The target is the addiction module toxin RelE from Nitrospirillum.

Target sequence: MRVILTPQAQAEYIEAIEWYRQQAPGLDKRLRAAFADTRKRIAAGPLRFPSTIGGTRRARLRDFPYLVIYRLAGDTIQVVAFFHTSRRPRQWQRRM

Starting nanobody, numbered sequentially along its chain: EVQLQASGGGFVQPGGSLRLSCAASGAIGRFIGSGWFRQAPGKEREFVSAIGSGSGNSHYYADSVKGRFTISRDNSKNTVYLQMNSLRAEDTATYYCAWFIQDEDGDINPYWGQGTQVTVSS

Predicted starting complex, target first:
């Protein structure tokens, strides 16, 4: 399956990478690896993750407090949010 | 290895315009998206605008620049542009471009350009 990130998801992902880079050496690399792992798990079973609003589903990163909010469009996984679990869900839901 | 060349910064009076460019070269994988970020002295880096690779080439802008800035992409030149109109003193910052590229292993990696300075002053 192909993966795309919406522009807002891109912004959220880059902000997370930069934040963890500042916290400890290598933490940004671990975040990137966790996101890659999550994308592989989504590709292996796109319908196995819990549904959310607007035809989306959510997958939680291992070891990091982030959700990948995605929808399926044909053979494409569209990531609409890379979202910190402490933030109010309404912030990504209004993109729907 | 992907290398990014950012250009187009400079000095401009309030109300003026500048066009930033971010050209990608090297072993370019699959384009996922690109965007602009800025950092003013004493402030954290903040998001400005992004453009995606999906159907419709969706765009997104920070509220502070919406209506004044336009992001665009020229696929034939592997270049992303930021047209900045109606510039204000608050837009003064170092502007950084980023590209997200999917490599042969499927990893989505961010690549950063060098910053380009934009100064809006009377």
């Amino acid at each position: 399956m192909r993966v795309i990130l919406t522009p807002q998801a891109q912004a959220e992902y880059i902000e997370a990478i930069e934040w963890y880079r500042q916290q400890a050496p290598g933490l940004d690399k671990r975040l990137r690896a966790a996101f890659a792992d999550t994308r592989k798990r989504i590709a292996a079973g796109p319908l196995r993750f819990p549904s959310t609003i607007g035809g989306t589903r959510r997958a939680r990163l291992r070891d990091f407090p982030y959700l990948v909010i995605y929808r399926l469009a044909g053979d494409t996984i569209q990531v609409v949010a890379f979202f910190h679990t402490s933030r109010r869900p309404r912030q990504w839901q209004r993109r729907m | 290895e992907v290398q990014l060349q950012a250009s187009g910064g400079g000095f401009v009076q309030p109300g003026g315009s500048l066009r930033l460019s971010c050209a990608a070269s090297g072993a370019i994988g699959r384009f996922i998206g690109s965007g602009w970020f800025r950092q003013a002295p004493g402030k954290e880096r903040e998001f400005v605008s992004a453009i995606g690779s999906g159907s419709g080439n969706s765009h997104y802008y920070a509220d502070s620049v919406k209506g004044r800035f336009t992001i665009s992409r020229d696929n034939s030149k592997n270049t992303v542009y930021l047209q900045m109109n109606s510039l204000r003193a608050e837009d003064t910052a170092t502007y950084y471009c980023a590209w997200f590229i999917q490599d042969e292993d499927g990893d989505i990696n961010p690549y950063w350009g060098q910053g380009t300075q934009v100064t809006v002053s009377s």

Every structure and binding outcome here comes from prediction, and none has been measured.

## Variant 1: positions 33 and 54

The edits are Gly33→Thr in CDR1 and Gly54→Glu in CDR2. In the starting design, our first parent, these glycines only graze the target's Gln10 and Ile4, respectively.

Should the binder carry both edits, its predicted affinity will fall sharply. No reliable pose emerges. Glycine fits tight spaces and unusual backbone angles, so either replacement might crowd the interface or distort its loop.

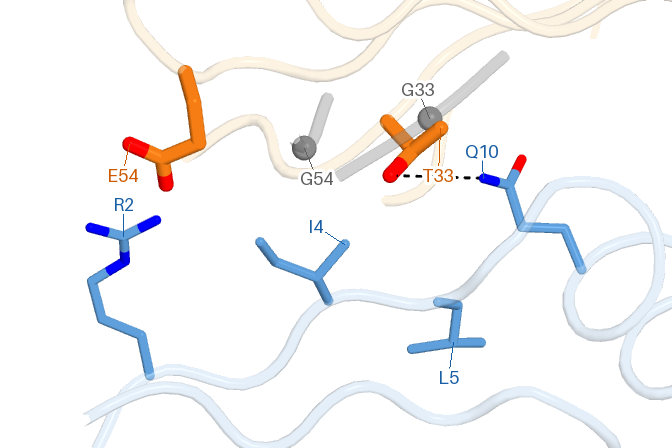
Gly33→Thr and Gly54→Glu with the target's Arg2, Ile4, Leu5 and Gln10, showing old side chains in gray, new ones in orange and target residues in blue. Dashes in these pictures mark polar contacts in a single prediction; a bond that most other predictions lack is treated as absent in the text.

## Variant 2: positions 34 and 58

Ser34→Arg changes a CDR1 residue whose backbone hydrogen-bonds to the target's Gln10. Ser58→Thr changes a CDR2 residue resting against the target's Pro7.

This variant is expected to keep roughly the parent's affinity, and the parent stays. Neither new residue holds a steady contact, and the binder shifts. Among other changes, its Tyr60 loses a hydrogen bond to the target's Gln8, while its Asp107 gains one to Tyr13. Gains and losses probably cancel.

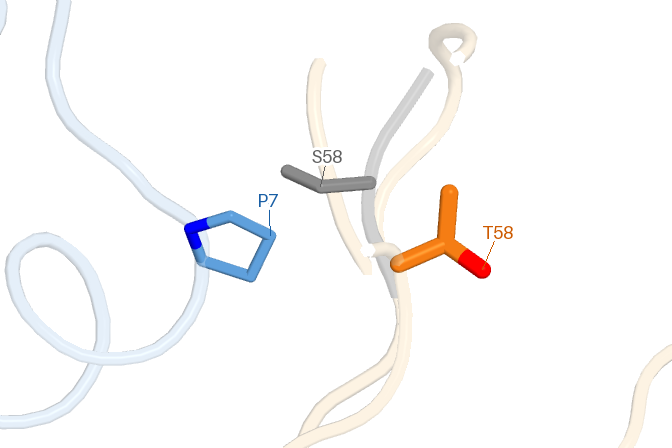
Ser58→Thr beside the target's Pro7.

## Variant 3: positions 34 and 108

Ser34→Ile revisits the residue bonded to the target's Gln10. It comes with Ile108→Phe in CDR3, where the isoleucine lies against the target's Arg39.

On evaluation, this binder is predicted to bind more weakly than the parent. Its placement is uncertain, leaving no contacts to read. Both edits add bulk and could cause crowding, but their effects cannot be separated.

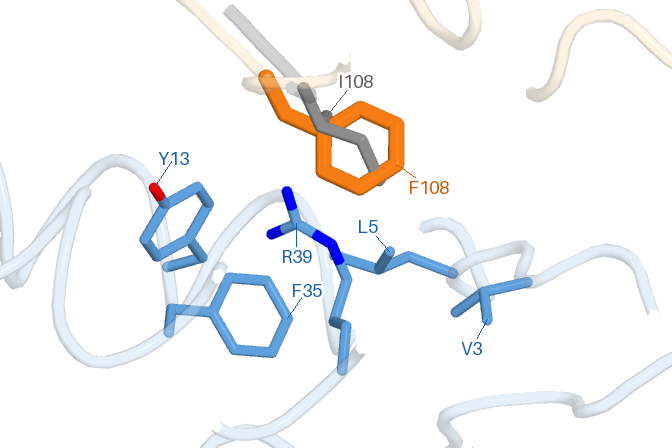
Ile108→Phe with the target's Val3, Leu5, Tyr13, Phe35 and Arg39.

## Variant 4: positions 50 and 107

Ala50→Val enlarges a CDR2 residue touching the target's Pro7. Asp107→Glu lengthens a CDR3 acid that just brushes the target's Ala36 and Arg39.

The edits render the binder neither clearly more nor less potent in the model, so neither is kept. Val50 reaches the target's Pro7 and Ala11, while Glu107 hydrogen-bonds to Tyr13 and forms salt bridges with Arg32 and Arg39. An acid suits those arginines, but the pose shifts and the binder's Arg30 and Ile32 release the target's strand at Val3 and Leu5, perhaps offsetting the gain.

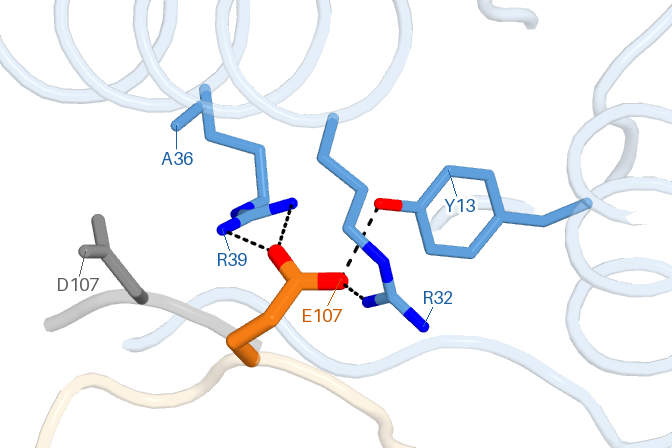
Asp107→Glu with the target's Tyr13, Arg32, Ala36 and Arg39.

## Variant 5: position 57

Asn57→Asp puts a negative charge on a CDR2 residue with no lasting target contact.

The predicted result is essentially no change from the parent, which stays. Asp57 finds no partner either, so the charge probably faces solvent.

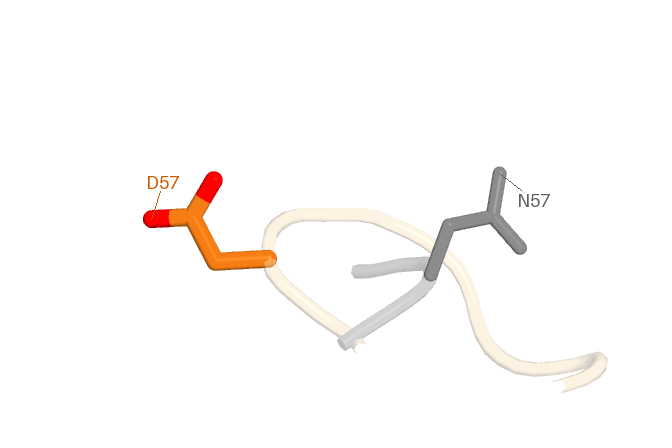
Asn57→Asp, with the old binder overlaid on the new pose and no target residue near enough to draw.

## Variant 6: positions 30 and 100

Arg30→Asp reverses a CDR1 charge. The arginine sits near the target's like-charged Arg2 but also hydrogen-bonds to the backbone of Val3. Phe100→Ile removes a CDR3 ring nestled against the target's Gln10, Tyr13 and Ile14.

With both edits, the binder's computed affinity drops steeply, and no dependable pose is found. Any relief of charge repulsion may be outweighed by losing the hydrogen bond, the ring's broad packing surface, or both.

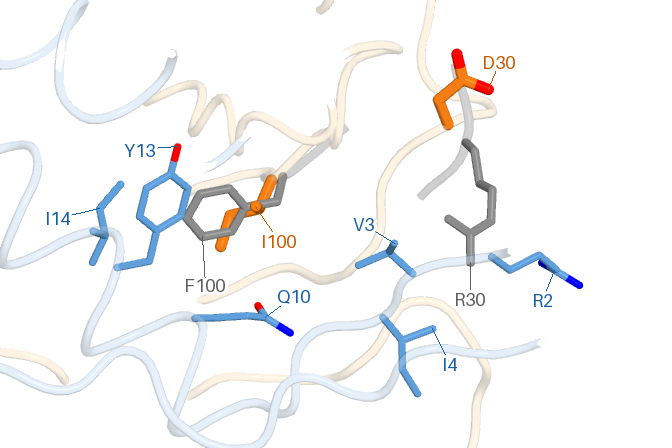
Phe100→Ile and Arg30→Asp, overlaid on the parent's pose, with the target's Arg2, Val3, Gln10, Tyr13 and Ile14.

## Variant 7: positions 30, 32, 34 and 50

The edits are Arg30→Thr, Ile32→Leu, Ser34→Thr and Ala50→Leu. The original residues meet the target at Val3, Leu5, Gln10 and Pro7, respectively.

The variant is predicted to lose affinity, and the model cannot place it with confidence. Even modest substitutions may add up when they disturb several contacts at once, though none can be singled out.

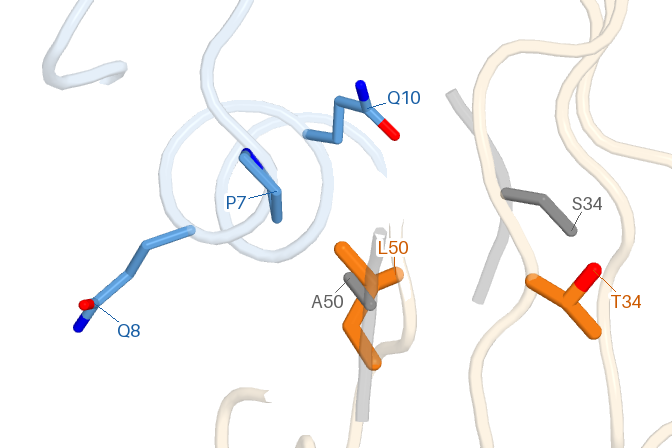
Ala50→Leu and Ser34→Thr with the target's Pro7, Gln8 and Gln10.

## Variant 8: positions 33 and 50

Gly33→Val replaces the glycine skimming the target's Gln10, and Ala50→Thr replaces the alanine against its Pro7.

In the prediction, this binder binds far more weakly than the parent and has no settled pose. Position 50 accepted the similarly sized valine in variant 4, so suspicion leans toward position 33, although threonine's polar hydroxyl could also matter.

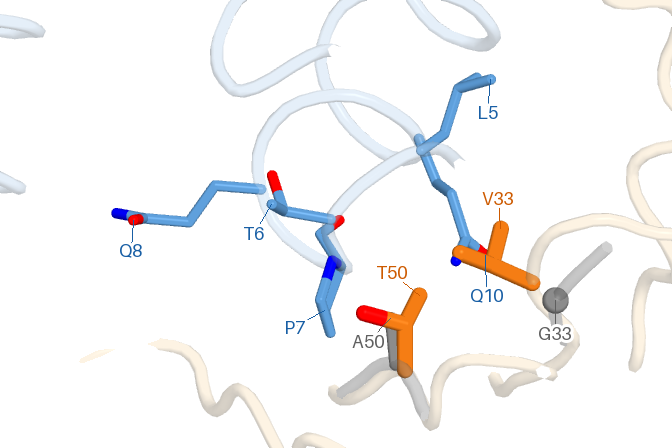
Ala50→Thr and Gly33→Val, overlaid on the parent's pose, with the target's Leu5, Pro7 and Gln10.

## Variant 9: positions 56 and 105

Gly56→Asp adds an acid to CDR2, and Asp105→Ser removes one from CDR3. Neither original residue touches the target consistently.

Together they render the binder more potent by prediction, and this variant becomes the parent. The new residues make no steady contact either, but the binder's Asp107 gains a salt bridge to the target's Arg32. The benefit may be indirect: removing a nearby negative charge could help Asp107 settle, though Asp56 may contribute too.

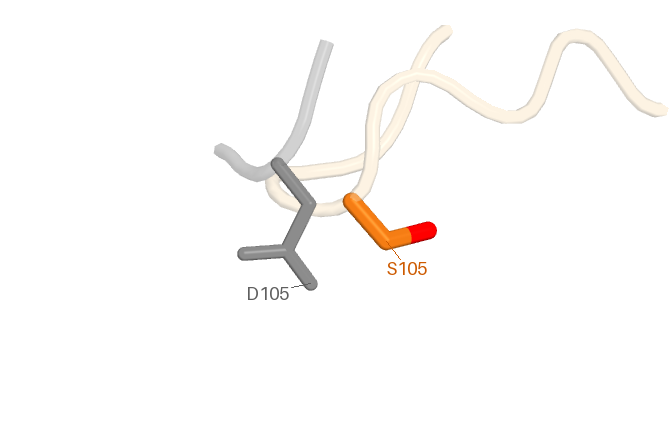
Asp105→Ser, with no target residue close enough to draw.

## Variant 10: position 58

Ser58→Pro alters the CDR2 serine that rests on the target's Pro7.

The computed outcome is a large regression from the parent. Pro58 still touches the target's Pro7, but elsewhere the binder's Arg45 loses a salt bridge to Glu18 and its Asn109 stops packing on Arg32. Proline restricts the backbone and lacks an amide hydrogen, so it may reshape CDR2 and disturb how the binder sits.

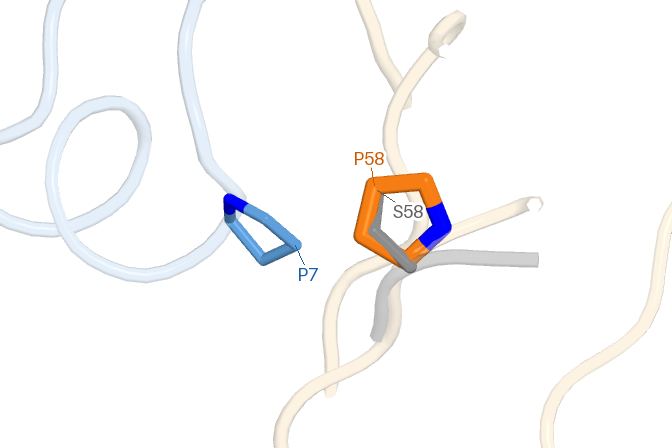
Ser58→Pro beside the target's Pro7.

## Variant 11: positions 58 and 109

Ser58→Trp puts a large ring in place of the serine touching the target's Pro7. Asn109→Phe replaces a CDR3 residue that both lies against and hydrogen-bonds to the target's Arg32.

Should the binder carry this pair, its modelled affinity will fall. Trp58 spreads across the target's Ile4, Thr6, Pro7 and Gln78, while Phe109 keeps the packing on Arg32 without the hydrogen bond. The wider contact may not repay that lost bond, or the tryptophan may itself fit awkwardly.

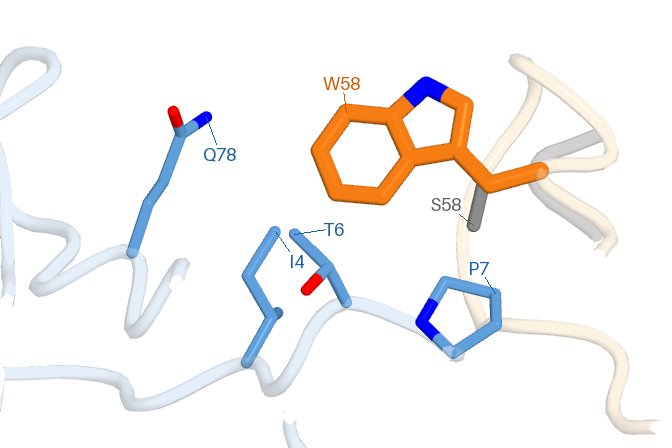
Ser58→Trp with the target's Ile4, Thr6, Pro7 and Gln78.

## Variant 12: positions 105 and 108

Ser105→Pro changes a CDR3 residue with no regular target contact. Ile108→Ser changes one that now packs against the target's Tyr13 and Arg39 and makes a backbone hydrogen bond to Tyr13.

This variant is expected to lose much of the parent's affinity, and it yields no trustworthy pose. Serine offers little of isoleucine's hydrophobic surface, and proline may also bend the loop unfavorably.

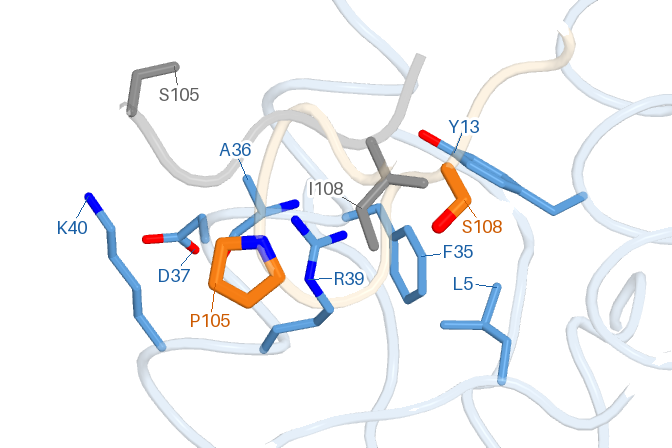
Ile108→Ser and Ser105→Pro, overlaid on the parent's pose, with the target's Leu5, Tyr13, Phe35 and Arg39.

## Variant 13: positions 30, 32, 33 and 108

Arg30→Met, Ile32→Leu and Gly33→Ile change CDR1 residues that lie along the target's Arg2, Val3, Leu5 and Gln10. Ile108→Thr changes the contact with its Tyr13 and Arg39.

This binder is computed to bind far more weakly than the parent, with no clear placement. Blame cannot be assigned, but every replacement of Gly33 or Ile108 so far accompanies a predicted loss. That hints at limited room at position 33 and a shape-specific hydrophobic fit at 108.

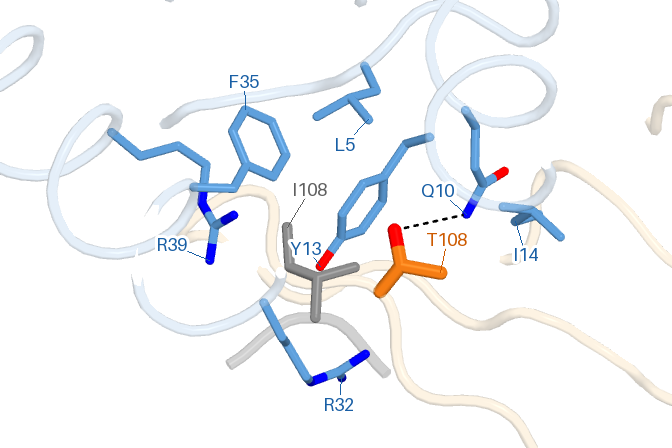
Ile108→Thr with the target's Leu5, Tyr13, Ile14, Phe35 and Arg39.

## Variant 14: position 30

Arg30→Gly removes a side chain that leans on the target's Arg2, despite their like charges, and hydrogen-bonds to the backbone of Val3.

The edit renders the binder much less potent in the model. Gly30 holds no contact, and the binder's Ile32 leaves the target's Leu5. In CDR3, Ile108 loses its bond to the target's Tyr13 and Asn109 its packing on Arg32. A new contact between the binder's Phe47 and the target's Glu15 does not compensate. In this parent, Arg30 apparently anchors CDR1 to the strand.

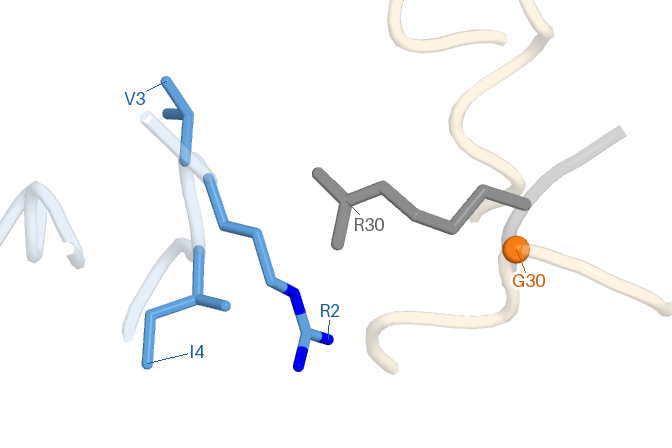
Arg30→Gly with the target's Arg2, Val3 and Ile4.

## Variant 15: positions 29 and 106

Gly29→Ser changes a CDR1 residue without a stable target contact. Gly106→Tyr adds a ring in CDR3, where the glycine backbone hydrogen-bonds to the target's Arg39.

The prediction is an improvement on the parent, and both edits carry forward. Tyr106 keeps the backbone bond and packs on the target's Ala36 and Lys40, while Ser29 stays unengaged. The binder's Gln102 gains a hydrogen bond to Arg39, and its Ile32 reaches Ile4. Its Arg30 gives up both the packing on Arg2 and the bond to Val3. The ring's added surface is a plausible cause, though the edits are not tested apart.

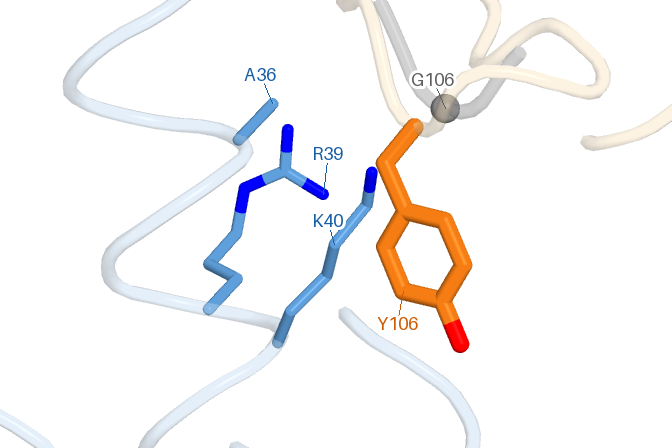
Gly106→Tyr with the target's Ala36, Arg39 and Lys40.

## Variant 16: position 31

Phe31→Tyr adds a hydroxyl to a CDR1 ring that has no persistent contact with the target.

With this edit, the binder's predicted affinity rises, making it the new parent. Tyr31 also makes no steady contact, and the binder's Ile32 loses its touch on the target's Ile4. The contacts do not explain the gain.

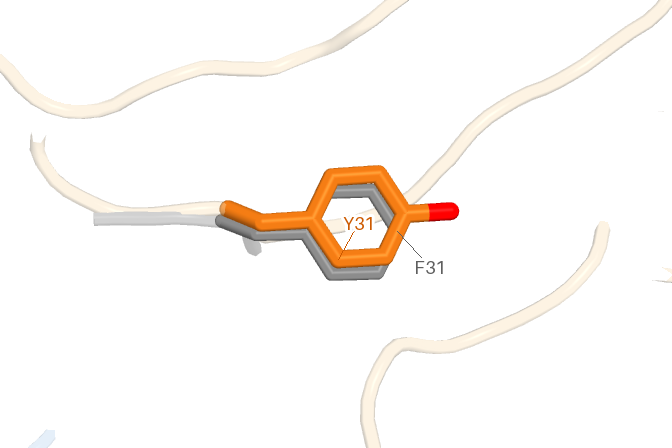
Phe31→Tyr, with no target residue near enough to draw.

## Variant 17: positions 30, 32, 54 and 101

The edits are Arg30→Gly, Ile32→Val, Gly54→Pro and Ile101→Trp. Arg30 now merely sits near the target's like-charged Arg2, and Ile32 packs on its Val3 and Leu5. The binder's Gly54 and Ile101 have no steady contacts.

This variant is predicted to gain affinity, and all four edits are kept. Val32 packs on the target's Gln10 and bonds to it through the backbone, while the other three make no lasting contact. The pose shifts: the binder's Ser34 and Ile51 lose their bonds to Gln10, and its Ala50 leaves Pro7. Meanwhile, framework residues Phe37 and Phe47 engage the target's Glu15, and Glu44 reaches Trp19.

No single edit can take the credit. Arg30→Gly, costly in variant 14, is probably tolerated because the arginine has already lost its anchoring bond, or because the accompanying edits support a different pose.

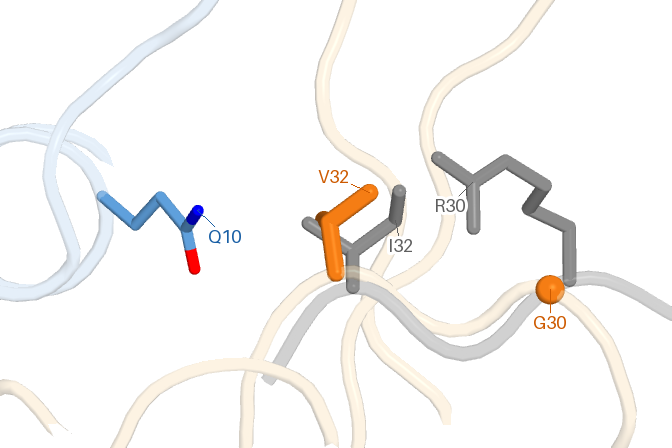
Ile32→Val and Arg30→Gly with the target's Gln10, the old binder overlaid on the new pose.

## The resulting design

Variant 17 is the best design overall, with a confidently modelled interface and far stronger predicted binding than the start. It carries the edits of variants 9, 15, 16 and 17.

Final sequence: EVQLQASGGGFVQPGGSLRLSCAASGAISGYVGSGWFRQAPGKEREFVSAIGSPSDNSHYYADSVKGRFTISRDNSKNTVYLQMNSLRAEDTATYYCAWFWQDESYDINPYWGQGTQVTVSS

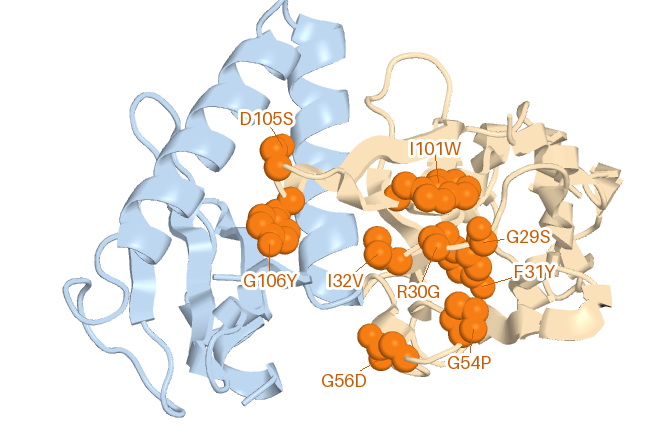
The whole final complex, with the target pale blue, the binder pale orange and side chains that differ from the start as orange spheres.

## What the target wants

The predictions favor hydrophobic and aromatic cover for the target's helical surface around Ile14. The binder's Phe37, Phe100, Ile108, Pro110 and Trp112 all converge on that residue. Nearby, Phe47 covers the target's Ala11 and Glu15, Tyr60 meets Gln8, Asp56 rests on Pro7, and Val32 holds Gln10. The framework thus carries much of the interface.

In CDR3, they favor an acid at 107 to pair with the target's Arg32 and Tyr13, and isoleucine at 108 against Leu5, Tyr13 and Ile14. Tyrosine suits 106, where in the final pose it lies on the target's Arg2 and Val3. The binder's Gln102 adds a hydrogen bond to the backbone of Val3, and Ser105 bonds through its own backbone to Arg39.

The predictions argue against proline at binder position 58, and against removing Arg30 while it still anchors CDR1. Less firmly, since these edits never come alone, they disfavor branched residues at 33, loss of the ring at 100, and polar or aromatic replacements at 108. They also favor judging each edit in its current parent, because a residue's role can change as the pose moves.